The target is ferredoxin.

Target sequence: MADDTHEVEFVEADGTTVTATVGADESILDAARRTGVDLRWGCTEGQCTSCTSRLLSGDVEWIADPKAVDEEKRADGLVSLCITRPESDCRVRIGDDVLVEAFPSVWRSLDP

Starting minibinder sequence: SMSEKEVYDEMHRILRVMHALVKRYERDGSLSAADRRTLRRNLDALIRLMRDNPAALNKSRPMHQLLAFADMHRDKARKILN

Structure prediction before any mutation:
């Protein structure tokens, strides 16, 4: 029980890193909020899409059904921070660039 | 009330306008007064669309994915306009 905490290192777009300790009863996003990491969250009615990040190392547990990140994208290393907990120490890349990488067809549709 | 498809199409239309203006700002470091008014109008429209249609926003994976970019553009627009 006491050993179910893990450290998650958040890598921002400019290379800055911030580390948070993630407790057993919280998501990675919950811990990120406490550290002041510049992470967008738009969790309205379970729409946890803005927290899509790239898992660089470590393992996570998914604690709810993903919305925007399907099985193929999960296999490709994308994670929704609001519905995951670490199973090991982890490093994740965050930021707008990850969203563009995760959903490129939607991003391209926004151009004229 | 609006269907999910109608909400998606309207959000997509709004985001295309906002996307063009955000890119212009990122390129130039500024926006004209007319462009700032257009960005404000579309930001307000996006906020209203999301507020008025909460059930539609949770209906499909395509909507969830578009919403990620709605959140991104809302934040960028707020920073540009403030």
């Amino acid at each position: 029980m006491a050993d179910d905490t893990h450290e998650v290192e958040f890598v921002e777009a400019d290379g800055t890193t911030v580390t948070a300790t993630v407790g057993a009863d919280e998501s990675i996003l919950d811990a990120a909020r406490r550290t002041g990491v510049d992470l967008r969250w738009g969790c309205t009615e379970g729409q946890c899409t803005s927290c899509t990040s790239r898992l660089l190392s470590g393992d996570v547990e998914w604690i709810a059904d993903p919305k925007a990140v399907d099985e193929e994208k999960r296999a490709d290393g994308l994670v929704s921070l609001c519905i995951t907990r670490p199973e090991s120490d982890c490093r994740v890349r965050i930021g707008d660039d990850v969203l563009v990488e995760a959903f490129p067809s939607v991003w391209r549709s926004l151009d004229p | 009330s609006m269907s999910e498809k109608e909400v998606y199409d309207e959000m997509h239309r709004i985001l295309r306008v906002m996307h063009a203006l955000v890119k212009r700002y990122e390129r130039d470091g500024s926006l004209s007064a007319a462009d700032r008014r257009t960005l404000r109008r579309n930001l307000d429209a996006l906020i209203r669309l999301m507020r008025d249609n909460p059930a539609a926003l949770n209906k499909s994976r395509p909507m969830h994915q578009l919403l990620a970019f709605a959140d991104m553009h809302r934040d960028k627009a707020r920073k540009i306009l403030n």

All structures and outcomes below are model predictions, and none has been checked by experiment.

## Candidate 1

The binder edits p.His12Gln + p.Leu57Gln replace a helix 1 histidine that hydrogen-bonds to target Ser109 and a helix 3 leucine that rests on target Gln47. Predicted binding is essentially unchanged, and the starting design remains the incumbent. Gln12 keeps a hydrogen bond to Ser109, while Gln57 has no stable partner, suggesting that the leucine contact matters little.

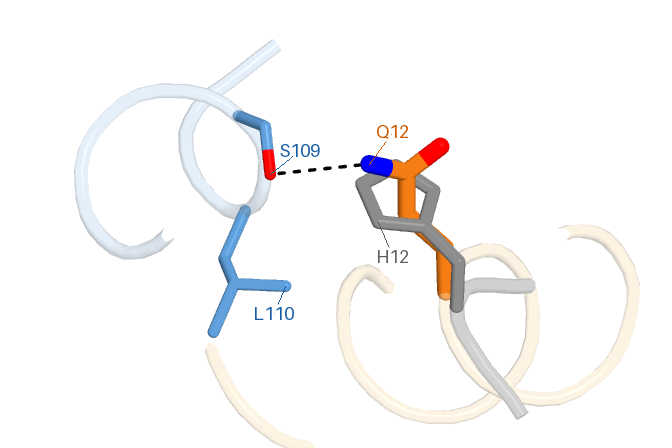
Binder edit p.His12Gln near target Ser109 and Leu110, with the old side chain gray, the new one orange and target residues blue. Each close-up shows one of several predicted models, with close polar atoms joined by dashes; the discussion ignores those that don't recur across predictions.

## Candidate 2

In helix 4, p.Gln65Arg + p.Lys76Ile alters a glutamine that contacts target Ala68 and Phe103, and a lysine paired with target Asp96. Predicted binding is stronger, so both edits enter the incumbent. Arg65 retains the glutamine's contacts and adds a salt bridge to target Asp70, whereas Ile76 only grazes Asp96. The new charge pair may outweigh the lost one, but neither edit is tested alone.

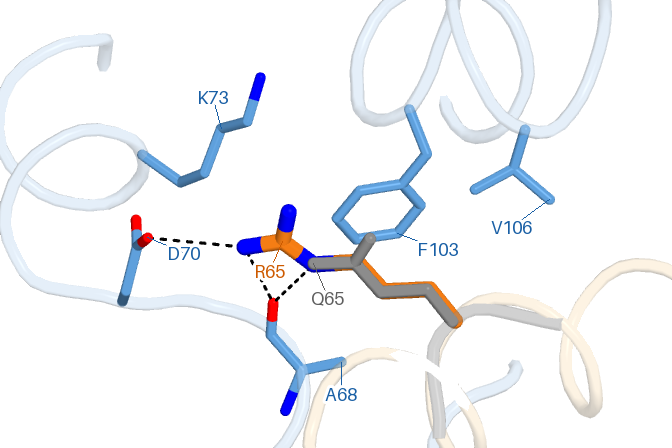
p.Gln65Arg beside target Ala68, Asp70 and Phe103.

## Candidate 3

Next comes p.Phe69Pro + p.His73Leu, also in helix 4. Phe69 lies against target Leu99, Val100, Phe103, Val106 and Trp107, while His73 skims target Trp107 and Leu110. The result is much weaker predicted binding. Leu73 packs against Trp107, but Pro69 reaches only Val106 and Trp107. Proline probably leaves this hydrophobic patch underfilled and, lacking a backbone NH, may distort the helix.

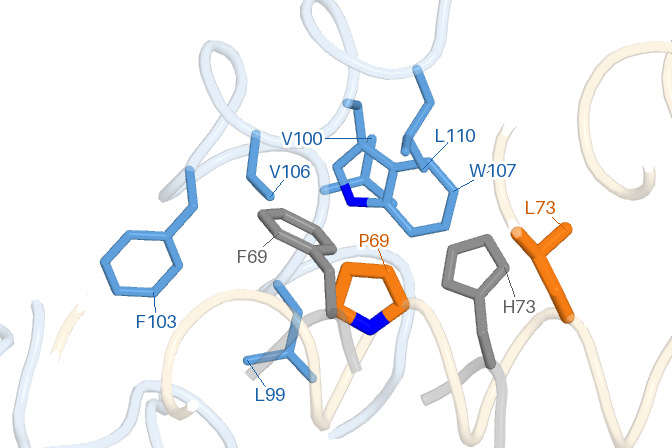
p.Phe69Pro + p.His73Leu with the target surface around Phe103 and Trp107.

## Candidate 4

With p.Pro54Tyr + p.Asn58Asp, helix 3 loses a proline with no stable target contact and an asparagine that brushes target Lys67. Predicted binding stays about level, and the incumbent stands. Tyr54 hydrogen-bonds to target Gln47, and Asp58 forms a salt bridge with Lys67. These polar contacts may only repay the cost of displacing water.

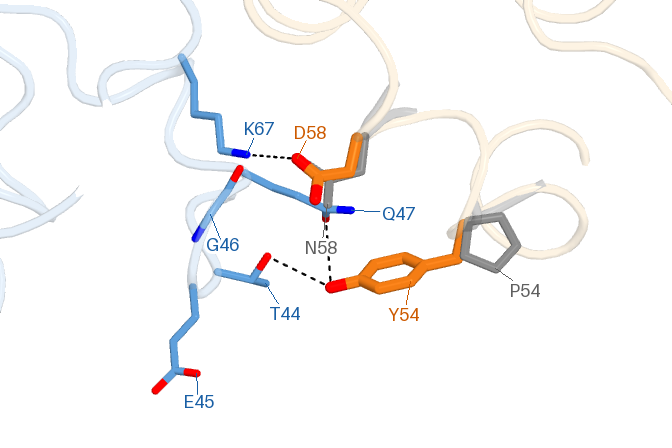
p.Pro54Tyr + p.Asn58Asp near target Gln47 and Lys67.

## Candidate 5

The pair p.Pro54Asp + p.Arg74His changes residues in helices 3 and 4 that have no lasting contact with the target. Predicted binding is far weaker, and the binder cannot be placed reliably. The known contacts do not explain this loss.

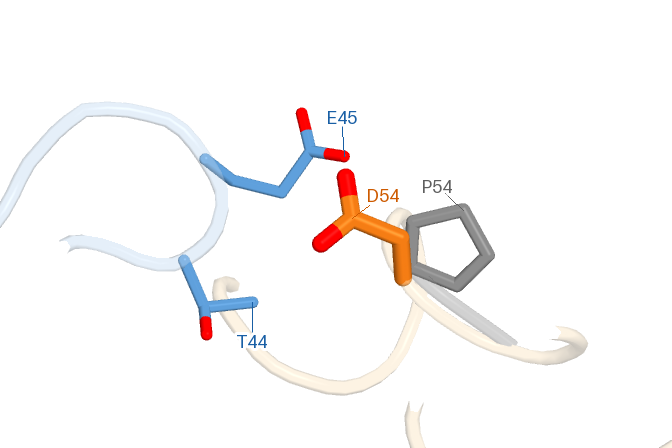
p.Pro54Asp near target Thr44 and Glu45, overlaid on the incumbent's pose.

## Candidate 6

In p.Leu67Ser + p.Arg74Trp, the binder's Leu67, which just reaches target Thr49, changes along with the unengaged Arg74. Predicted binding weakens sharply, with no dependable binding mode. Serine is smaller than leucine and less favorable in a helix, so helix 4 may lose support, although the edits cannot be separated.

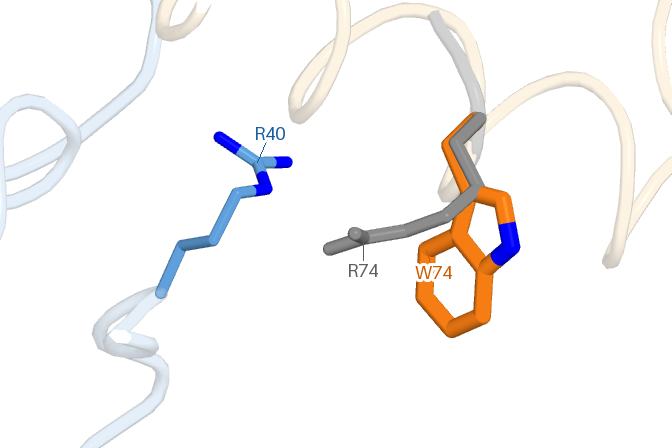
p.Arg74Trp near target Arg40, overlaid on the incumbent's pose.

## Candidate 7

The edits p.Arg65Val + p.Arg74Tyr remove two helix 4 arginines. Arg65 contacts target Ala68, Asp70 and Phe103, while Arg74 has no regular partner. This candidate has stronger predicted binding and becomes the incumbent, with Ile76 carried along.

Val65 packs against target Phe103 and Val106, and Tyr74 against target Trp41. Binder Arg61 takes over the salt bridge to Asp70, and binder Asp71 gains a hydrogen bond to the backbone of target Gly42. Together, the edits plausibly bury more nonpolar surface while the charge pairing survives.

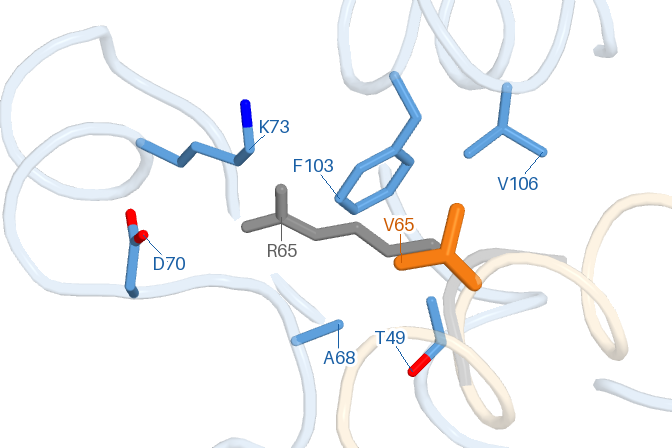
p.Arg65Val among target Asp70, Phe103 and Val106.

## Candidate 8

In p.His19Tyr + p.Arg61Trp, larger aromatics replace helix 1's His19, which touches target Trp107 and Leu110 and hydrogen-bonds to target Asp111, and Arg61, the partner of target Asp70. Binding is predicted to be much weaker. Tyr19 keeps the packing without the hydrogen bond, and Trp61 lies on target Lys67 and Ala68 with no salt bridge. Extra bulk appears to be a poor substitute for pairing with these aspartates.

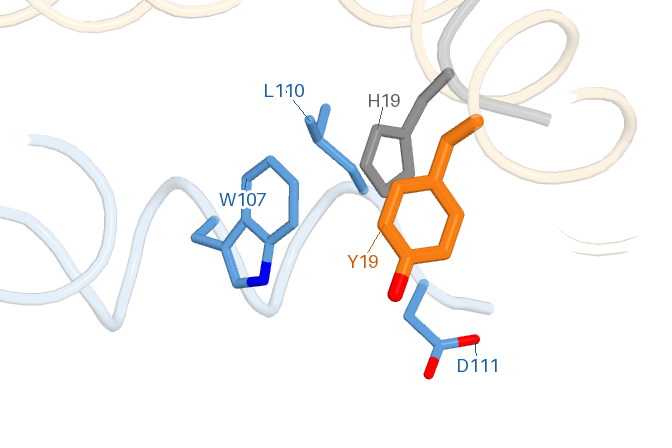
p.His19Tyr beside target Trp107, Leu110 and Asp111.

## Candidate 9

The combination p.Arg16Trp + p.Phe69Trp replaces a helix 1 arginine that hydrogen-bonds to the backbone of target Ser109 and Asp111, and the phenylalanine on the hydrophobic patch. Predicted binding is far weaker, and no trustworthy complex emerges. Trp69 may be too wide for the patch, or Trp16 unable to reproduce the arginine's bonds.

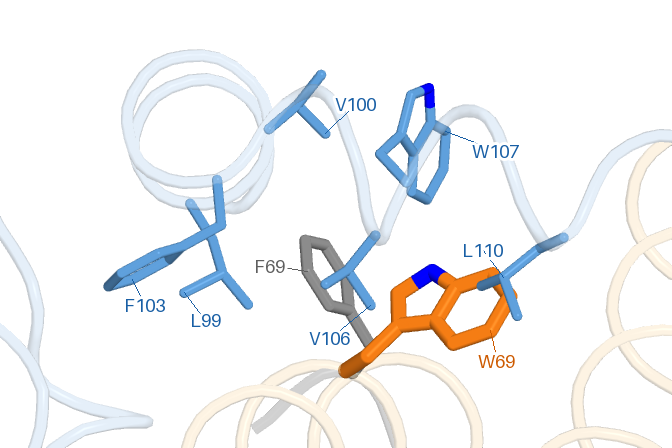
p.Phe69Trp near target Leu99, Phe103 and Trp107, overlaid on the incumbent's pose.

## Candidate 10

Both residues in p.Phe69Tyr + p.Tyr74Trp stay aromatic: Phe69 covers the hydrophobic patch, and Tyr74 meets target Trp41. Little changes in predicted binding, so neither edit is kept. Tyr69 preserves the packing and adds hydrogen bonds to the backbone of target Leu99 and Phe103, while Trp74 still meets Trp41. A six-membered ring seems to fit position 69, and position 74 tolerates tryptophan in this background.

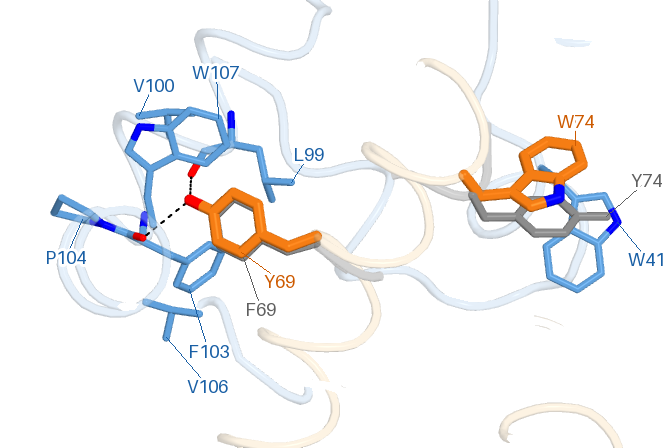
p.Phe69Tyr + p.Tyr74Trp with target Trp41, Leu99 and Phe103.

## Candidate 11

Early in helix 4, p.Arg61Gln + p.His64Ile alters the arginine paired with target Asp70 and a histidine resting on target Lys67. Much weaker binding is predicted. Gln61 touches target Ala68 but cannot form the salt bridge. Ile64 adds contact with target Thr49, yet binder Asp71 loses its hold on target Gly42. The missing charge and a shifted helix could both contribute.

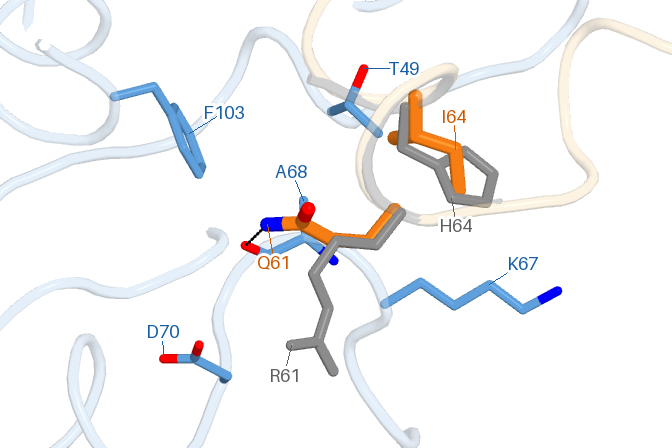
p.Arg61Gln + p.His64Ile near target Thr49, Lys67 and Asp70.

## Candidate 12

The edits p.His19Trp + p.Tyr74Ile affect the histidine bonded to target Asp111 and the tyrosine against target Trp41. Predicted binding becomes far weaker. Trp19 touches target Trp107 and Asp111 but gives up the hydrogen bond and target Leu110, while Ile74 makes no persistent contact. Tryptophan may be too large at 19, and isoleucine too short at 74.

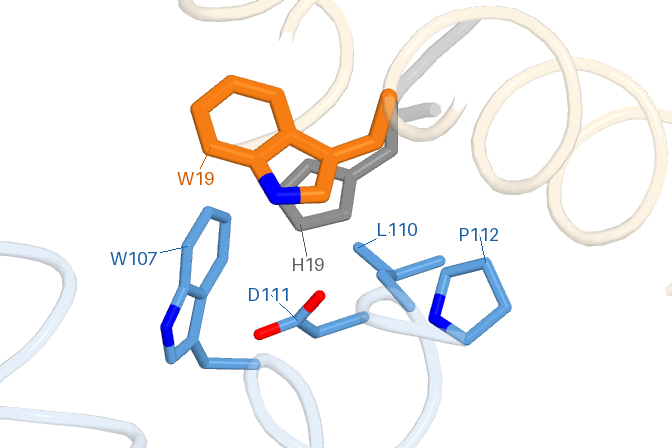
p.His19Trp beside target Trp107, Leu110 and Asp111.

## Candidate 13

In p.His64Gln + p.Met72Gln, glutamine replaces both the histidine on target Lys67 and a helix 4 methionine lying against target Asp96, Leu99 and Trp107. This pair is much weaker in predicted binding. Gln64 gains hydrogen bonds with target Thr49 and Ala68, but Gln72 retains only Asp96. A polar amide probably suits Leu99 and Trp107 less well than methionine's flexible, nonpolar chain.

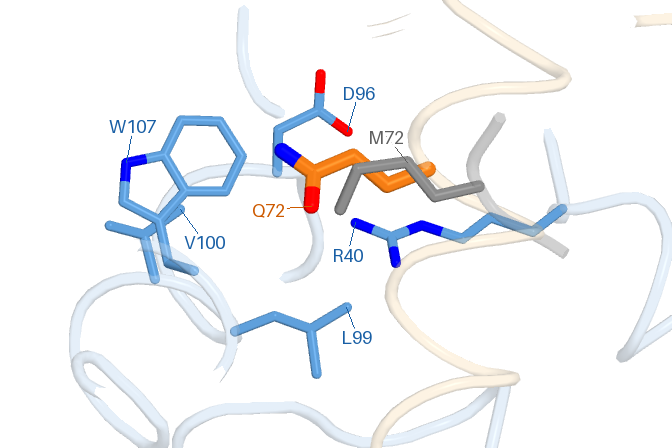
p.Met72Gln near target Asp96, Leu99 and Trp107.

## Candidate 14

The pair p.Lys23Val + p.Met72His changes a helix 1 lysine, now without a stable target partner, and the same methionine. Predicted binding is far weaker than the incumbent's. Val23 stays unengaged, and His72 hydrogen-bonds to target Asp96 but leaves target Leu99 and Trp107. This supports the inference that nonpolar packing matters more at 72 than a polar bond.

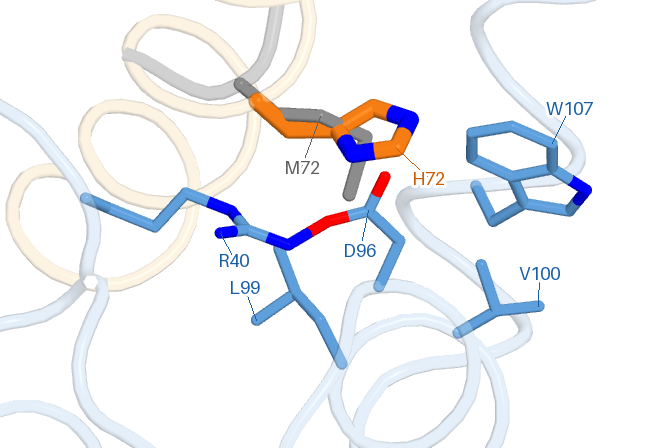
p.Met72His near target Asp96, Leu99 and Trp107.

## Candidate 15

With p.His64Ile + p.Val65Glu, the edits fall on neighbors: His64 touches target Lys67, and Val65 touches target Phe103 and Val106. Predicted binding weakens greatly. Ile64 extends to target Cys48 and Thr49, while Glu65 loses Val106 and brings negative charge near nonpolar residues and target Asp70. As in candidate 11, binder Asp71 parts from target Gly42, so the shared Ile64 may also be responsible.

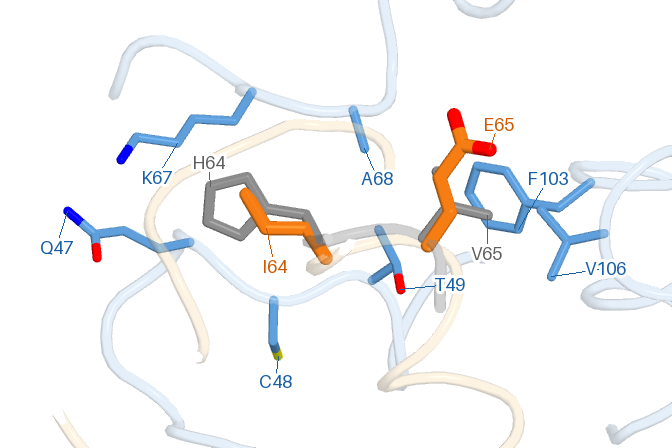
p.His64Ile + p.Val65Glu with target Thr49, Lys67, Phe103 and Val106.

## Candidate 16

The edits p.Phe69Pro + p.Met72Val shrink two binder residues that share target Leu99 and Trp107. The prediction is for far weaker binding. Pro69 again reaches only target Val106 and Trp107, and Val72 touches target Arg40 and Trp107. Neither meets Leu99, which suggests that short side chains cannot cover the patch.

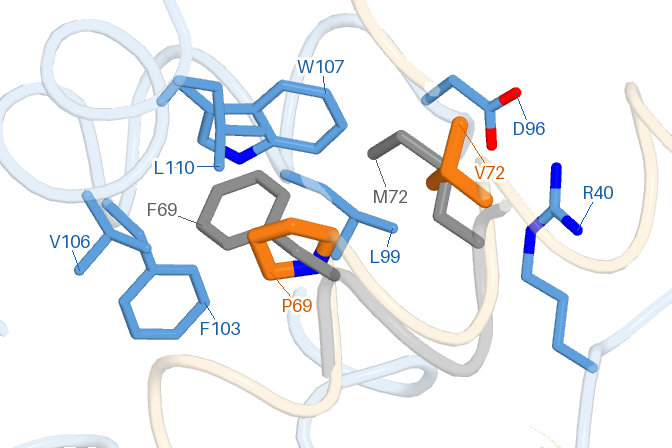
p.Phe69Pro + p.Met72Val near target Arg40, Leu99, Val106 and Trp107.

## Candidate 17

In p.Tyr8Phe + p.Phe69Trp, a helix 1 tyrosine with no stable target contact loses its hydroxyl, and the ring on the hydrophobic patch grows. Predicted binding is much weaker, and the binder's position is uncertain. Because Trp69 is shared with candidate 9 and its partner edit here is conservative, crowding at position 69 is the likelier cause.

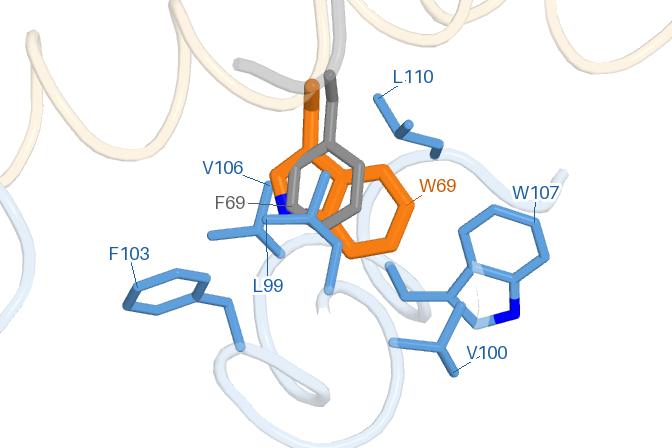
p.Phe69Trp with target Leu99, Val100, Phe103 and Trp107.

## Candidate 18

In helix 1, p.Tyr8Val + p.Arg16Thr replaces the unengaged tyrosine and the arginine that bonds to the backbone of target Ser109 and Asp111. Predicted binding is weaker, and the incumbent is retained. Val8 finds no partner, and Thr16 only brushes target Ser109 and Leu110. Threonine is probably too short to supply the arginine's hydrogen bonds.

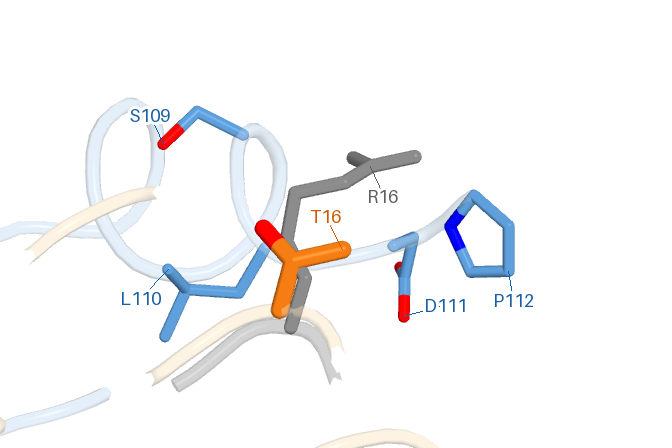
p.Arg16Thr beside target Ser109, Leu110 and Asp111.

## The final design and the target's preferences

The best design is candidate 7, which differs from the start by p.Gln65Val + p.Arg74Tyr + p.Lys76Ile and has stronger predicted binding and a confidently modelled interface.

Final sequence: SMSEKEVYDEMHRILRVMHALVKRYERDGSLSAADRRTLRRNLDALIRLMRDNPAALNKSRPMHVLLAFADMHYDIARKILN

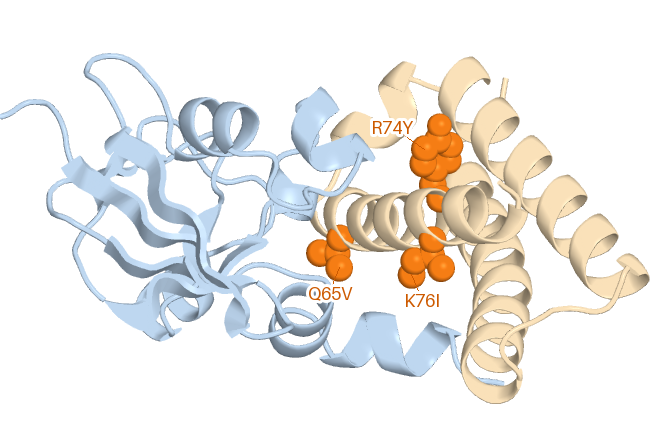
The final complex, with the target pale blue, the binder pale orange and side chains that differ from the start as orange spheres.

The predictions favor a nonpolar center on binder helix 4. Phenylalanine or tyrosine at 69 covers the target patch from Leu99 to Trp107, methionine at 72 reaches target Leu99 and Trp107, and valine at 65 meets target Phe103 and Val106. Tyrosine or tryptophan at 74 extends the interface to target Trp41.

Around this center, they favor keeping binder Arg61 paired with target Asp70, His64 against target Lys67, and Asp71 bonded to target Gly42 and Ser50. On helix 1, His19 suits target Asp111, and the long Arg16 reaches the nearby target backbone. Extra polar contacts from helix 3 bring no clear predicted gain.

The predictions disfavor proline or tryptophan at 69, polar or short residues at 72, larger rings at 19 and loss of the positive charge at 61. Isoleucine at 64 and glutamate at 65 are also suspect. Since every candidate carries paired edits, these preferences for individual positions remain inferences.